Scientist: The residue that stands out at this site is an arginine on a target loop, near a strand rich in leucine. The target is a YokE-like PH domain-containing protein from Sediminispirochaeta, and the binder is a nanobody, numbered sequentially.

Target: MDGLYLAERLSQLGLYDSFRHRLEYRHLTQVLPSDGELLAASGGVFRGKRWLIFLMSGGWFFVSANPITGLELLSFSDDAVLQLVPKKGLLFGSLLLRLEEKEERISNMNRNAPNAFAAVWSRKAGNS

Starting nanobody: EVQLVESGGGLVQAGGSLRLSCVASGITSGLNNMAWYRQPPGNERDWVATISRDRTFYADSVKGRFTVSRDNAKNTLYLQMNSLEPEDTATYYCWDIIRDIWGQGTLVTVSS

This is the structural model for those sequences.
Amino acid sequence: MDGLYLAERLSQLGLYDSFRHRLEYRHLTQVLPSDGELLAASGGVFRGKRWLIFLMSGGWFFVSANPITGLELLSFSDDAVLQLVPKKGLLFGSLLLRLEEKEERISNMNRNAPNAFAAVWSRKAGNS
Amino acid sequence: EVQLVESGGGLVQAGGSLRLSCVASGITSGLNNMAWYRQPPGNERDWVATISRDRTFYADSVKGRFTVSRDNAKNTLYLQMNSLEPEDTATYYCWDIIRDIWGQGTLVTVSS
């Protein structure tokens, strides 16, 4: 991904200042695809690990960096998510993802991020 | 029920090559969202590569040397490992990201 595009896009999403201080940030230009758009982003917890989470025109991307275990990237296509349910908690938001055989949750998101992800995902699902 | 079985590991000299296979059974929707991880002796599992539909992603330590691919007709995920180094010694696991299912692993030993 182009570094100027990433910085500008995160600024438009109101996330640049928080994201640029994360350990993952220096890896994003190398691991995120250079084609397509960045549509939504958030921090969150998924499968017991802290991630930066990106919904792009090409699908979902989860990036985690740890100074001991290094870089990790998960990715899955839009059609792997059968249903996406945003939920508002007392302190944090969450997204409930219905996958093929189970439901999973992204937690510890900013309270408004789940609705933004759901709106973007709904437009993508409607167009496929 | 979905099961993953890795194979193709073994002993190889540095600079050599191996191809690992991960055969899936019980799959009805293909191997669209898969990953390879490895666990060096005495260490935690490290990410190696991810494949999501037509996109592939690699850890810096293996980029340019390893290639992930799949054959959906055979329900098989592959990891082609070239220019192997002693630090590539590990048990290699395939992972079905969406189903969250791991294989049992195949051992790769790279000797100096």
């Amino acid at each position: 991904m182009d570094g100027l595009y990433l910085a500008e896009r995160l600024s438009q999403l109101g996330l640049y200042d928080s994201f640029r201080h994360r350990l993952e940030y220096r890896h994003l230009t190398q691991v995120l695809p250079s084609d397509g758009e960045l549509l939504a982003a958030s921090g969150g917890v998924f499968r017991g690990k802290r991630w930066l989470i990106f919904l792009m025109s090409g699908g979902w991307f989860f990036v985690s960096a740890n100074p001991i275990t290094g870089l990790e990237l998960l990715s899955f296509s839009d059609d792997a998510v059968l249903q996406l349910v945003p939920k508002k908690g007392l302190l944090f938001g969450s997204l409930l993802l219905r996958l093929e055989e189970k439901e999973e949750r992204i937690s510890n998101m900013n309270r408004n991020a789940p609705n933004a992800f759901a709106a973007v995902w709904s437009r993508k699902a409607g167009n496929s | 029920e979905v099961q993953l079985v890795e194979s193709g590991g073994g002993l190889v000299q540095a600079g050599g090559s191996l191809r690992l296979s991960c055969v899936a059974s019980g799959i009805t929707s293909g191997l669209n969202n898969m990953a390879w991880y490895r666990q060096p002796p005495g260490n935690e599992r490290d990410w190696v590569a991810t494949i999501s539909r037509d996109r592939t992603f690699y850890a810096d330590s293996v980029k340019g040397r390893f290639t992930v691919s799949r054959d959906n007709a055979k329900n098989t995920l592959y990891l082609q490992m070239n220019s192997l180094e002693p630090e590539d010694t590990a048990t290699y696991y395939c992972w079905d990201i969406i189903r969250d299912i791991w294989g049992q692993g195949t051992l790769v030993t790279v000797s100096s």

Colleague: That arginine is the target's Arg47. Every structure and binding effect here is a computed estimate, not a measurement. Each mutant is compared with the baseline, the best design so far.

Scientist: Assess whether Asn33Ser, in the binder's CDR1, damages binding.

Colleague: It doesn't; predicted binding improves. Both residues rest against the target's Phe76, but the hydrogen bond moves from the backbone of target Ser77 to that of Ser75. The shorter side chain may fit this strand more comfortably. Ser33 joins the baseline.

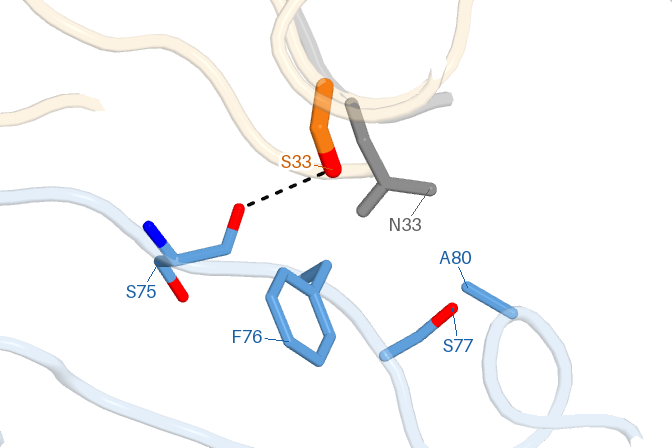
Asn33Ser near target Ser75, Phe76 and Ser77, with the old side chain gray, the new one orange and target residues blue. Only one of the repeated predictions is pictured each time, with dashes for its possible hydrogen bonds; the text counts only contacts that most of the models share.

Scientist: How does Phe57Leu, in CDR2, compare with the baseline?

Colleague: It falls far short in predicted affinity. Phe57 lies against the target's Phe61 and Leu73, whereas the mutant cannot be placed reliably. Leucine is hydrophobic too, so the patch probably needs the broad aromatic ring.

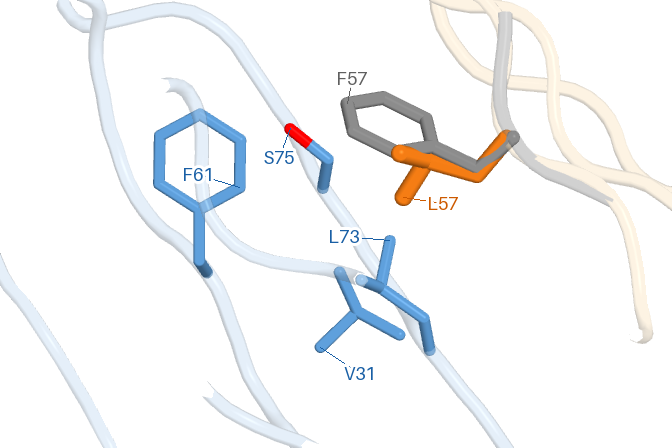
Phe57Leu laid onto the baseline pose, near target Phe61 and Leu73.

Scientist: Does Phe57Glu improve binding?

Colleague: No, predicted binding is much worse, again with no dependable pose. Glutamate would replace the ring with a charge, which is costly to bury against that oily patch.

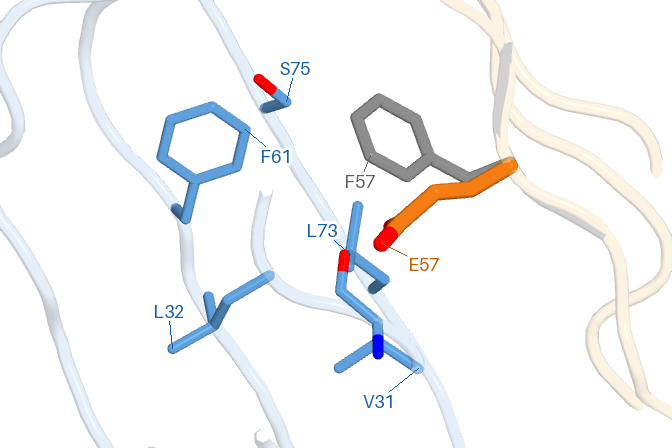
Phe57Glu laid onto the baseline pose, near target Val31, Phe61 and Leu73.

Scientist: Would Arg99Lys, in CDR3, be a stronger or weaker candidate?

Colleague: Weaker, the prediction suggests. Lysine keeps the salt bridge to target Glu100, and binder Ser52 even gains a hydrogen bond to target Ser75, so the contacts don't explain the loss. Arginine's flat, forked tip may engage the carboxylate better.

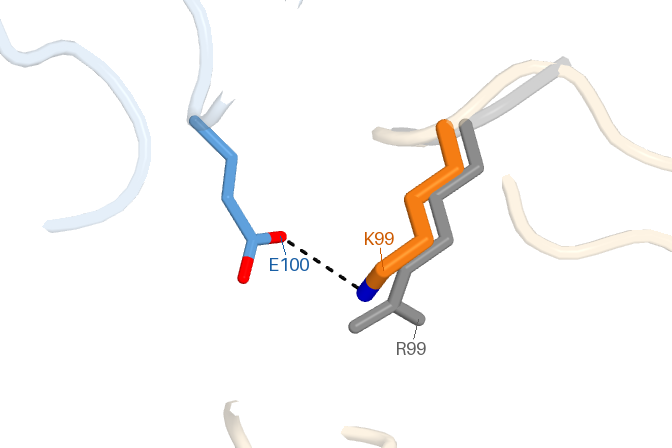
Arg99Lys beside target Glu100.

Scientist: Assess whether Thr50Tyr, in CDR2, harms binding.

Colleague: It does; predicted binding suffers badly. Thr50 nestles against target Leu73 and hydrogen-bonds to its backbone. The mutant's placement is uncertain, perhaps because tyrosine is too bulky so close to the strand.

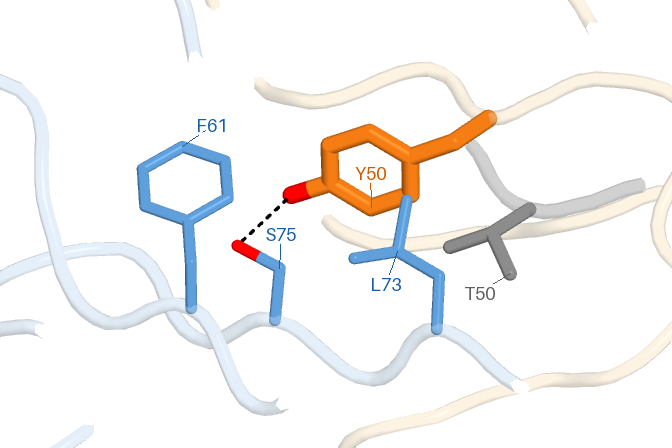
Thr50Tyr near target Phe61, Leu73 and Ser75.

Scientist: How does Arg99Tyr measure up?

Colleague: Far below the baseline in predicted affinity, with no trustworthy pose. Tyrosine is large and can donate a hydrogen bond, but lacks the charge for a salt bridge to target Glu100.

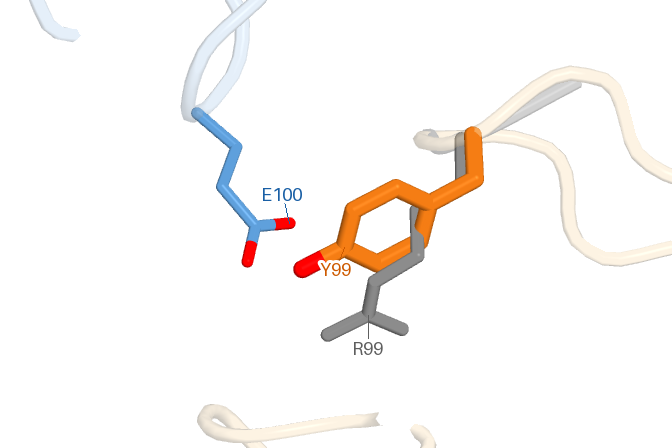
Arg99Tyr laid onto the baseline pose, beside target Glu100.

Scientist: Does Ile97Leu, in CDR3, help?

Colleague: No, modelled binding is much worse. Ile97 touches target Leu74 while its backbone hydrogen-bonds to target Arg47. Leucine is the same size yet gives no reliable pose, so the position of the branch probably matters.

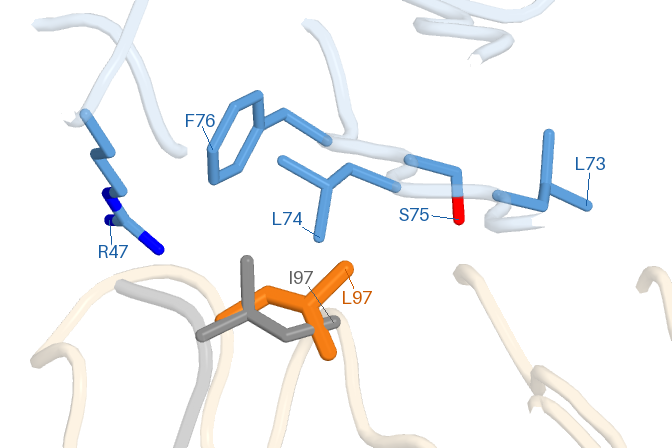
Ile97Leu near target Arg47, Leu74 and Phe76.

Scientist: Is Ile97Val stronger or weaker?

Colleague: Weaker, as predicted. Valine branches where isoleucine does and keeps the backbone bond to target Arg47, but loses contact with Leu74. It seems to be one carbon too short.

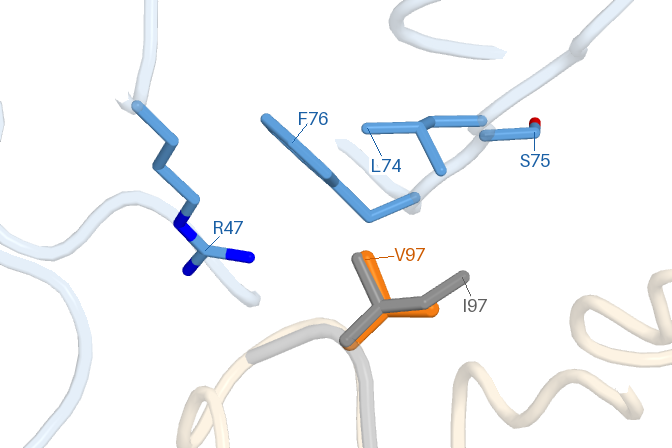
Ile97Val near target Arg47 and Leu74.

Scientist: Assess whether Arg99Ser hurts binding.

Colleague: It does, severely, in the prediction, and no convincing pose emerges. Serine has neither the reach nor the charge to replace arginine's salt bridge with target Glu100.

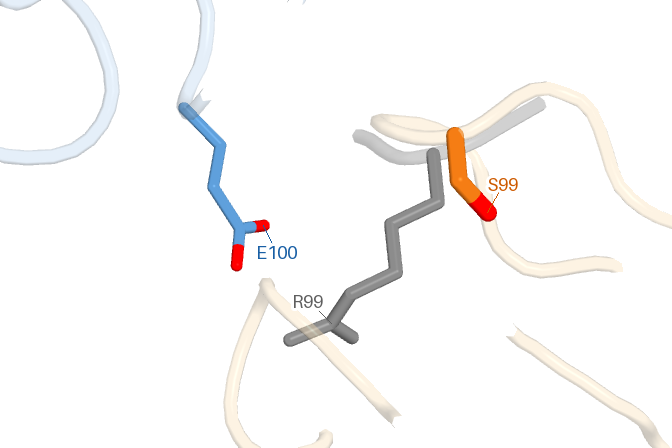
Arg99Ser laid onto the baseline pose, beside target Glu100.

Scientist: I would like to know how Ile98Val, also in CDR3, compares.

Colleague: Its expected affinity falls far short. Ile98 sits among the target's Phe76, Ala80 and Leu99, with a backbone hydrogen bond to Arg47. The mutant has no dependable pose; valine may leave that hydrophobic pocket underfilled.

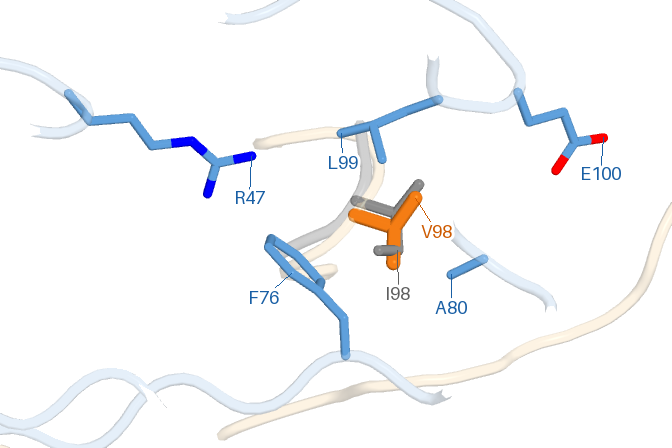
Ile98Val near target Phe76, Ala80 and Leu99.

Scientist: Does Arg55Ile, in CDR2, improve binding?

Colleague: No, it is predicted to be far worse. Arg55 leans on target Pro33 and forms a salt bridge with Asp35. Isoleucine could offer hydrophobic contact but no charge, which may be why the pose becomes uncertain.

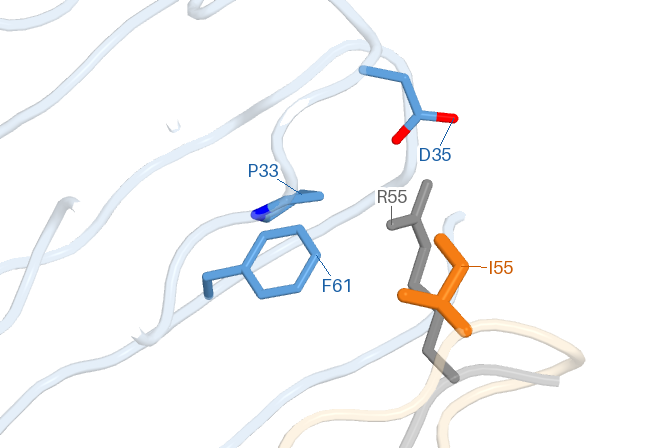
Arg55Ile near target Pro33 and Asp35.

Scientist: Would Arg99His be a stronger or weaker candidate?

Colleague: Much weaker, by prediction, and without a reliable placement. Histidine is shorter than arginine and mostly uncharged at neutral pH, so it is probably a poor partner for target Glu100.

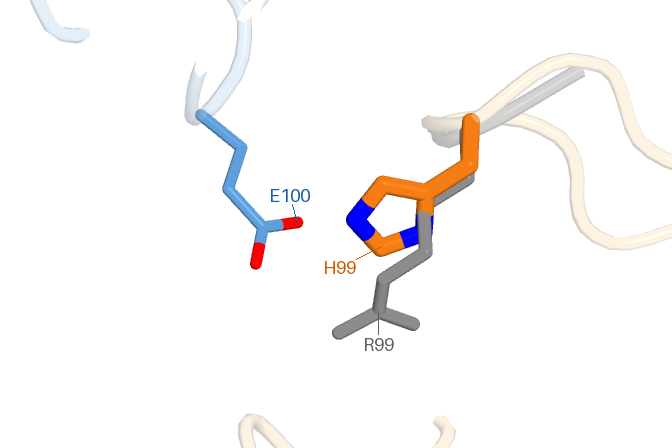
Arg99His laid onto the baseline pose, beside target Glu100.

Scientist: Assess whether Trp95Tyr, in CDR3, damages binding.

Colleague: It doesn't; predicted binding improves greatly. Tryptophan presses against the target's Arg47 and Leu74. Tyrosine gives up that packing and hydrogen-bonds to Arg47 instead. A smaller ring with a polar tip apparently suits the arginine better. Tyr95 joins Ser33 in the baseline.

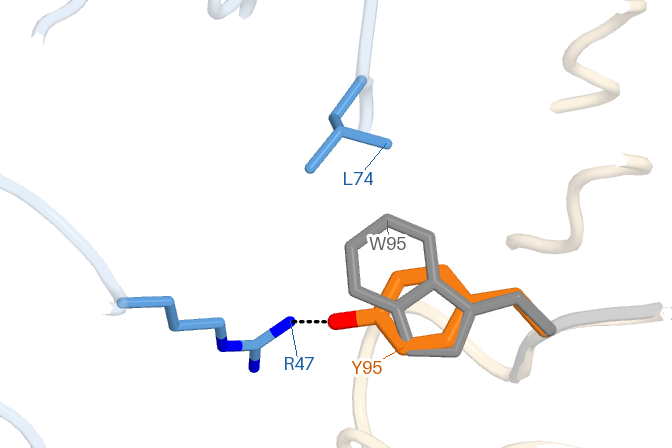
Trp95Tyr near target Arg47 and Leu74.

Scientist: How does Arg53Thr, in CDR2, fare against that baseline?

Colleague: Far worse in computed affinity. Arg53 packs against target Ser77, hydrogen-bonds to it and forms a salt bridge with Asp79. With threonine the pose shifts, and the residue only grazes target Thr69. The arginine probably helps hold the binder in position.

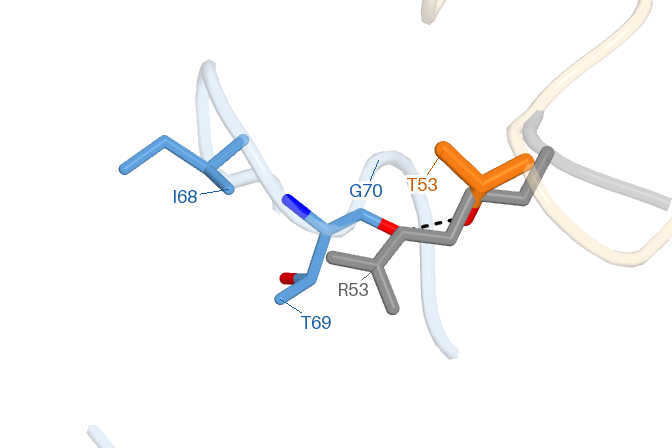
Arg53Thr with the old binder laid onto the new pose, near target Ile68, Thr69 and Gly70.

Scientist: Does Arg55Ala improve binding?

Colleague: No, predicted binding drops sharply and the pose is uncertain. Alanine offers little to target Pro33 and, like isoleucine, no charge for Asp35, so the salt bridge looks important.

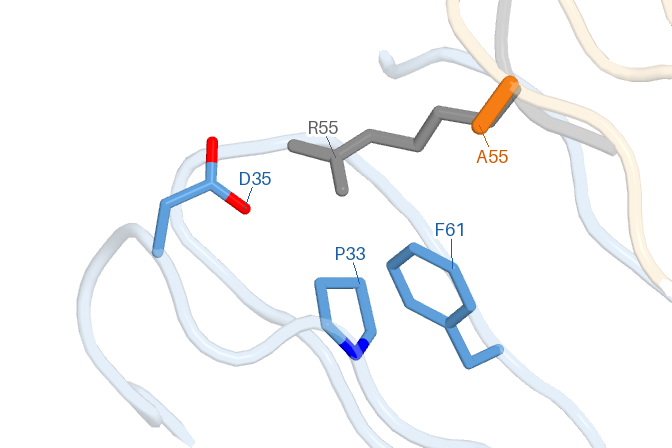
Arg55Ala laid onto the baseline pose, near target Pro33 and Asp35.

Scientist: Is Ile97Pro the stronger or weaker candidate?

Colleague: Much weaker, the prediction says. The backbone bond to target Arg47 survives, but proline touches Phe76 instead of Leu74. Binder Ser33 also loses its packing against target Phe76, as does binder Ser52 against target Ser75. The rigid ring may disturb how neighbouring loops sit.

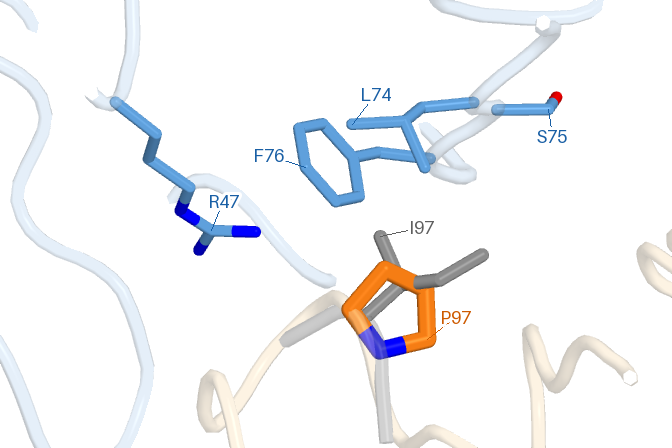
Ile97Pro near target Arg47, Leu74, Ser75 and Phe76.

Scientist: Assess whether Ile98Leu damages binding.

Colleague: It doesn't; predicted binding is about the same. Leucine still meets the target's Phe76 and Ala80, though it loses Leu99 and the backbone bond to Arg47. Binder Arg99 switches its salt bridge from target Glu100 to Glu101. Given the valine result, size may matter more than branching here. The baseline keeps Ile98.

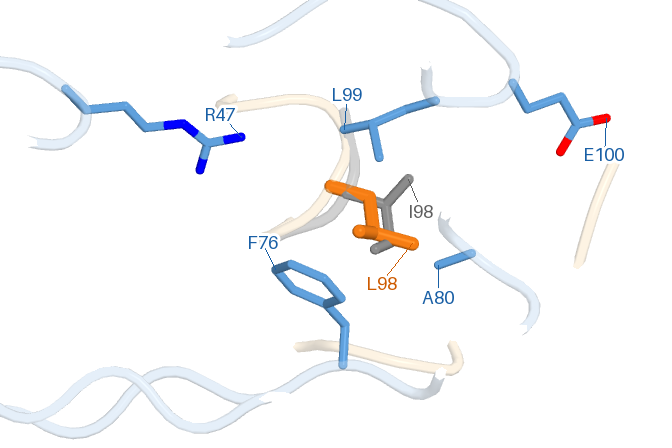
Ile98Leu near target Arg47, Phe76, Ala80 and Leu99.

Scientist: Which design comes out best overall?

Colleague: Asn33Ser/Trp95Tyr, which is predicted to bind far better than the start and has a confidently modelled interface.

Its sequence: EVQLVESGGGLVQAGGSLRLSCVASGITSGLNSMAWYRQPPGNERDWVATISRDRTFYADSVKGRFTVSRDNAKNTLYLQMNSLEPEDTATYYCYDIIRDIWGQGTLVTVSS

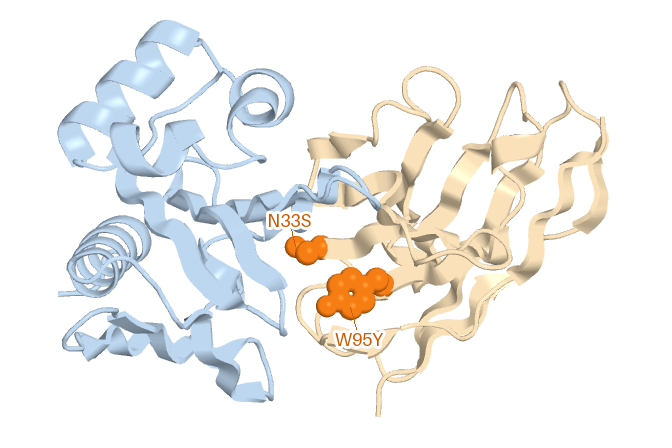
The final complex, with the target pale blue, the binder pale orange and the Asn33Ser/Trp95Tyr side chains as orange spheres.

Scientist: So what does this target want from a binder?

Colleague: The predictions favor a close fit along the target strand from Leu71 to Phe76. On the binder, that means small polar residues at 33 and 50, an aromatic ring at 57, isoleucine at 97, and isoleucine or leucine at 98. Framework residues Tyr37 and Trp47 also contact this strand, though no substitution tests them.

Around that core, the predictions favor arginines at binder positions 53, 55 and 99, facing the target's Asp79, Asp35 and Glu100. Target Arg47 is best met by tyrosine at 95, alongside backbone hydrogen bonds from 97 and 98 and an untested salt bridge from binder Asp100. They argue against removing those arginines, adding bulk at 50, putting leucine or a negative charge at 57, reshaping 97 or shortening 98.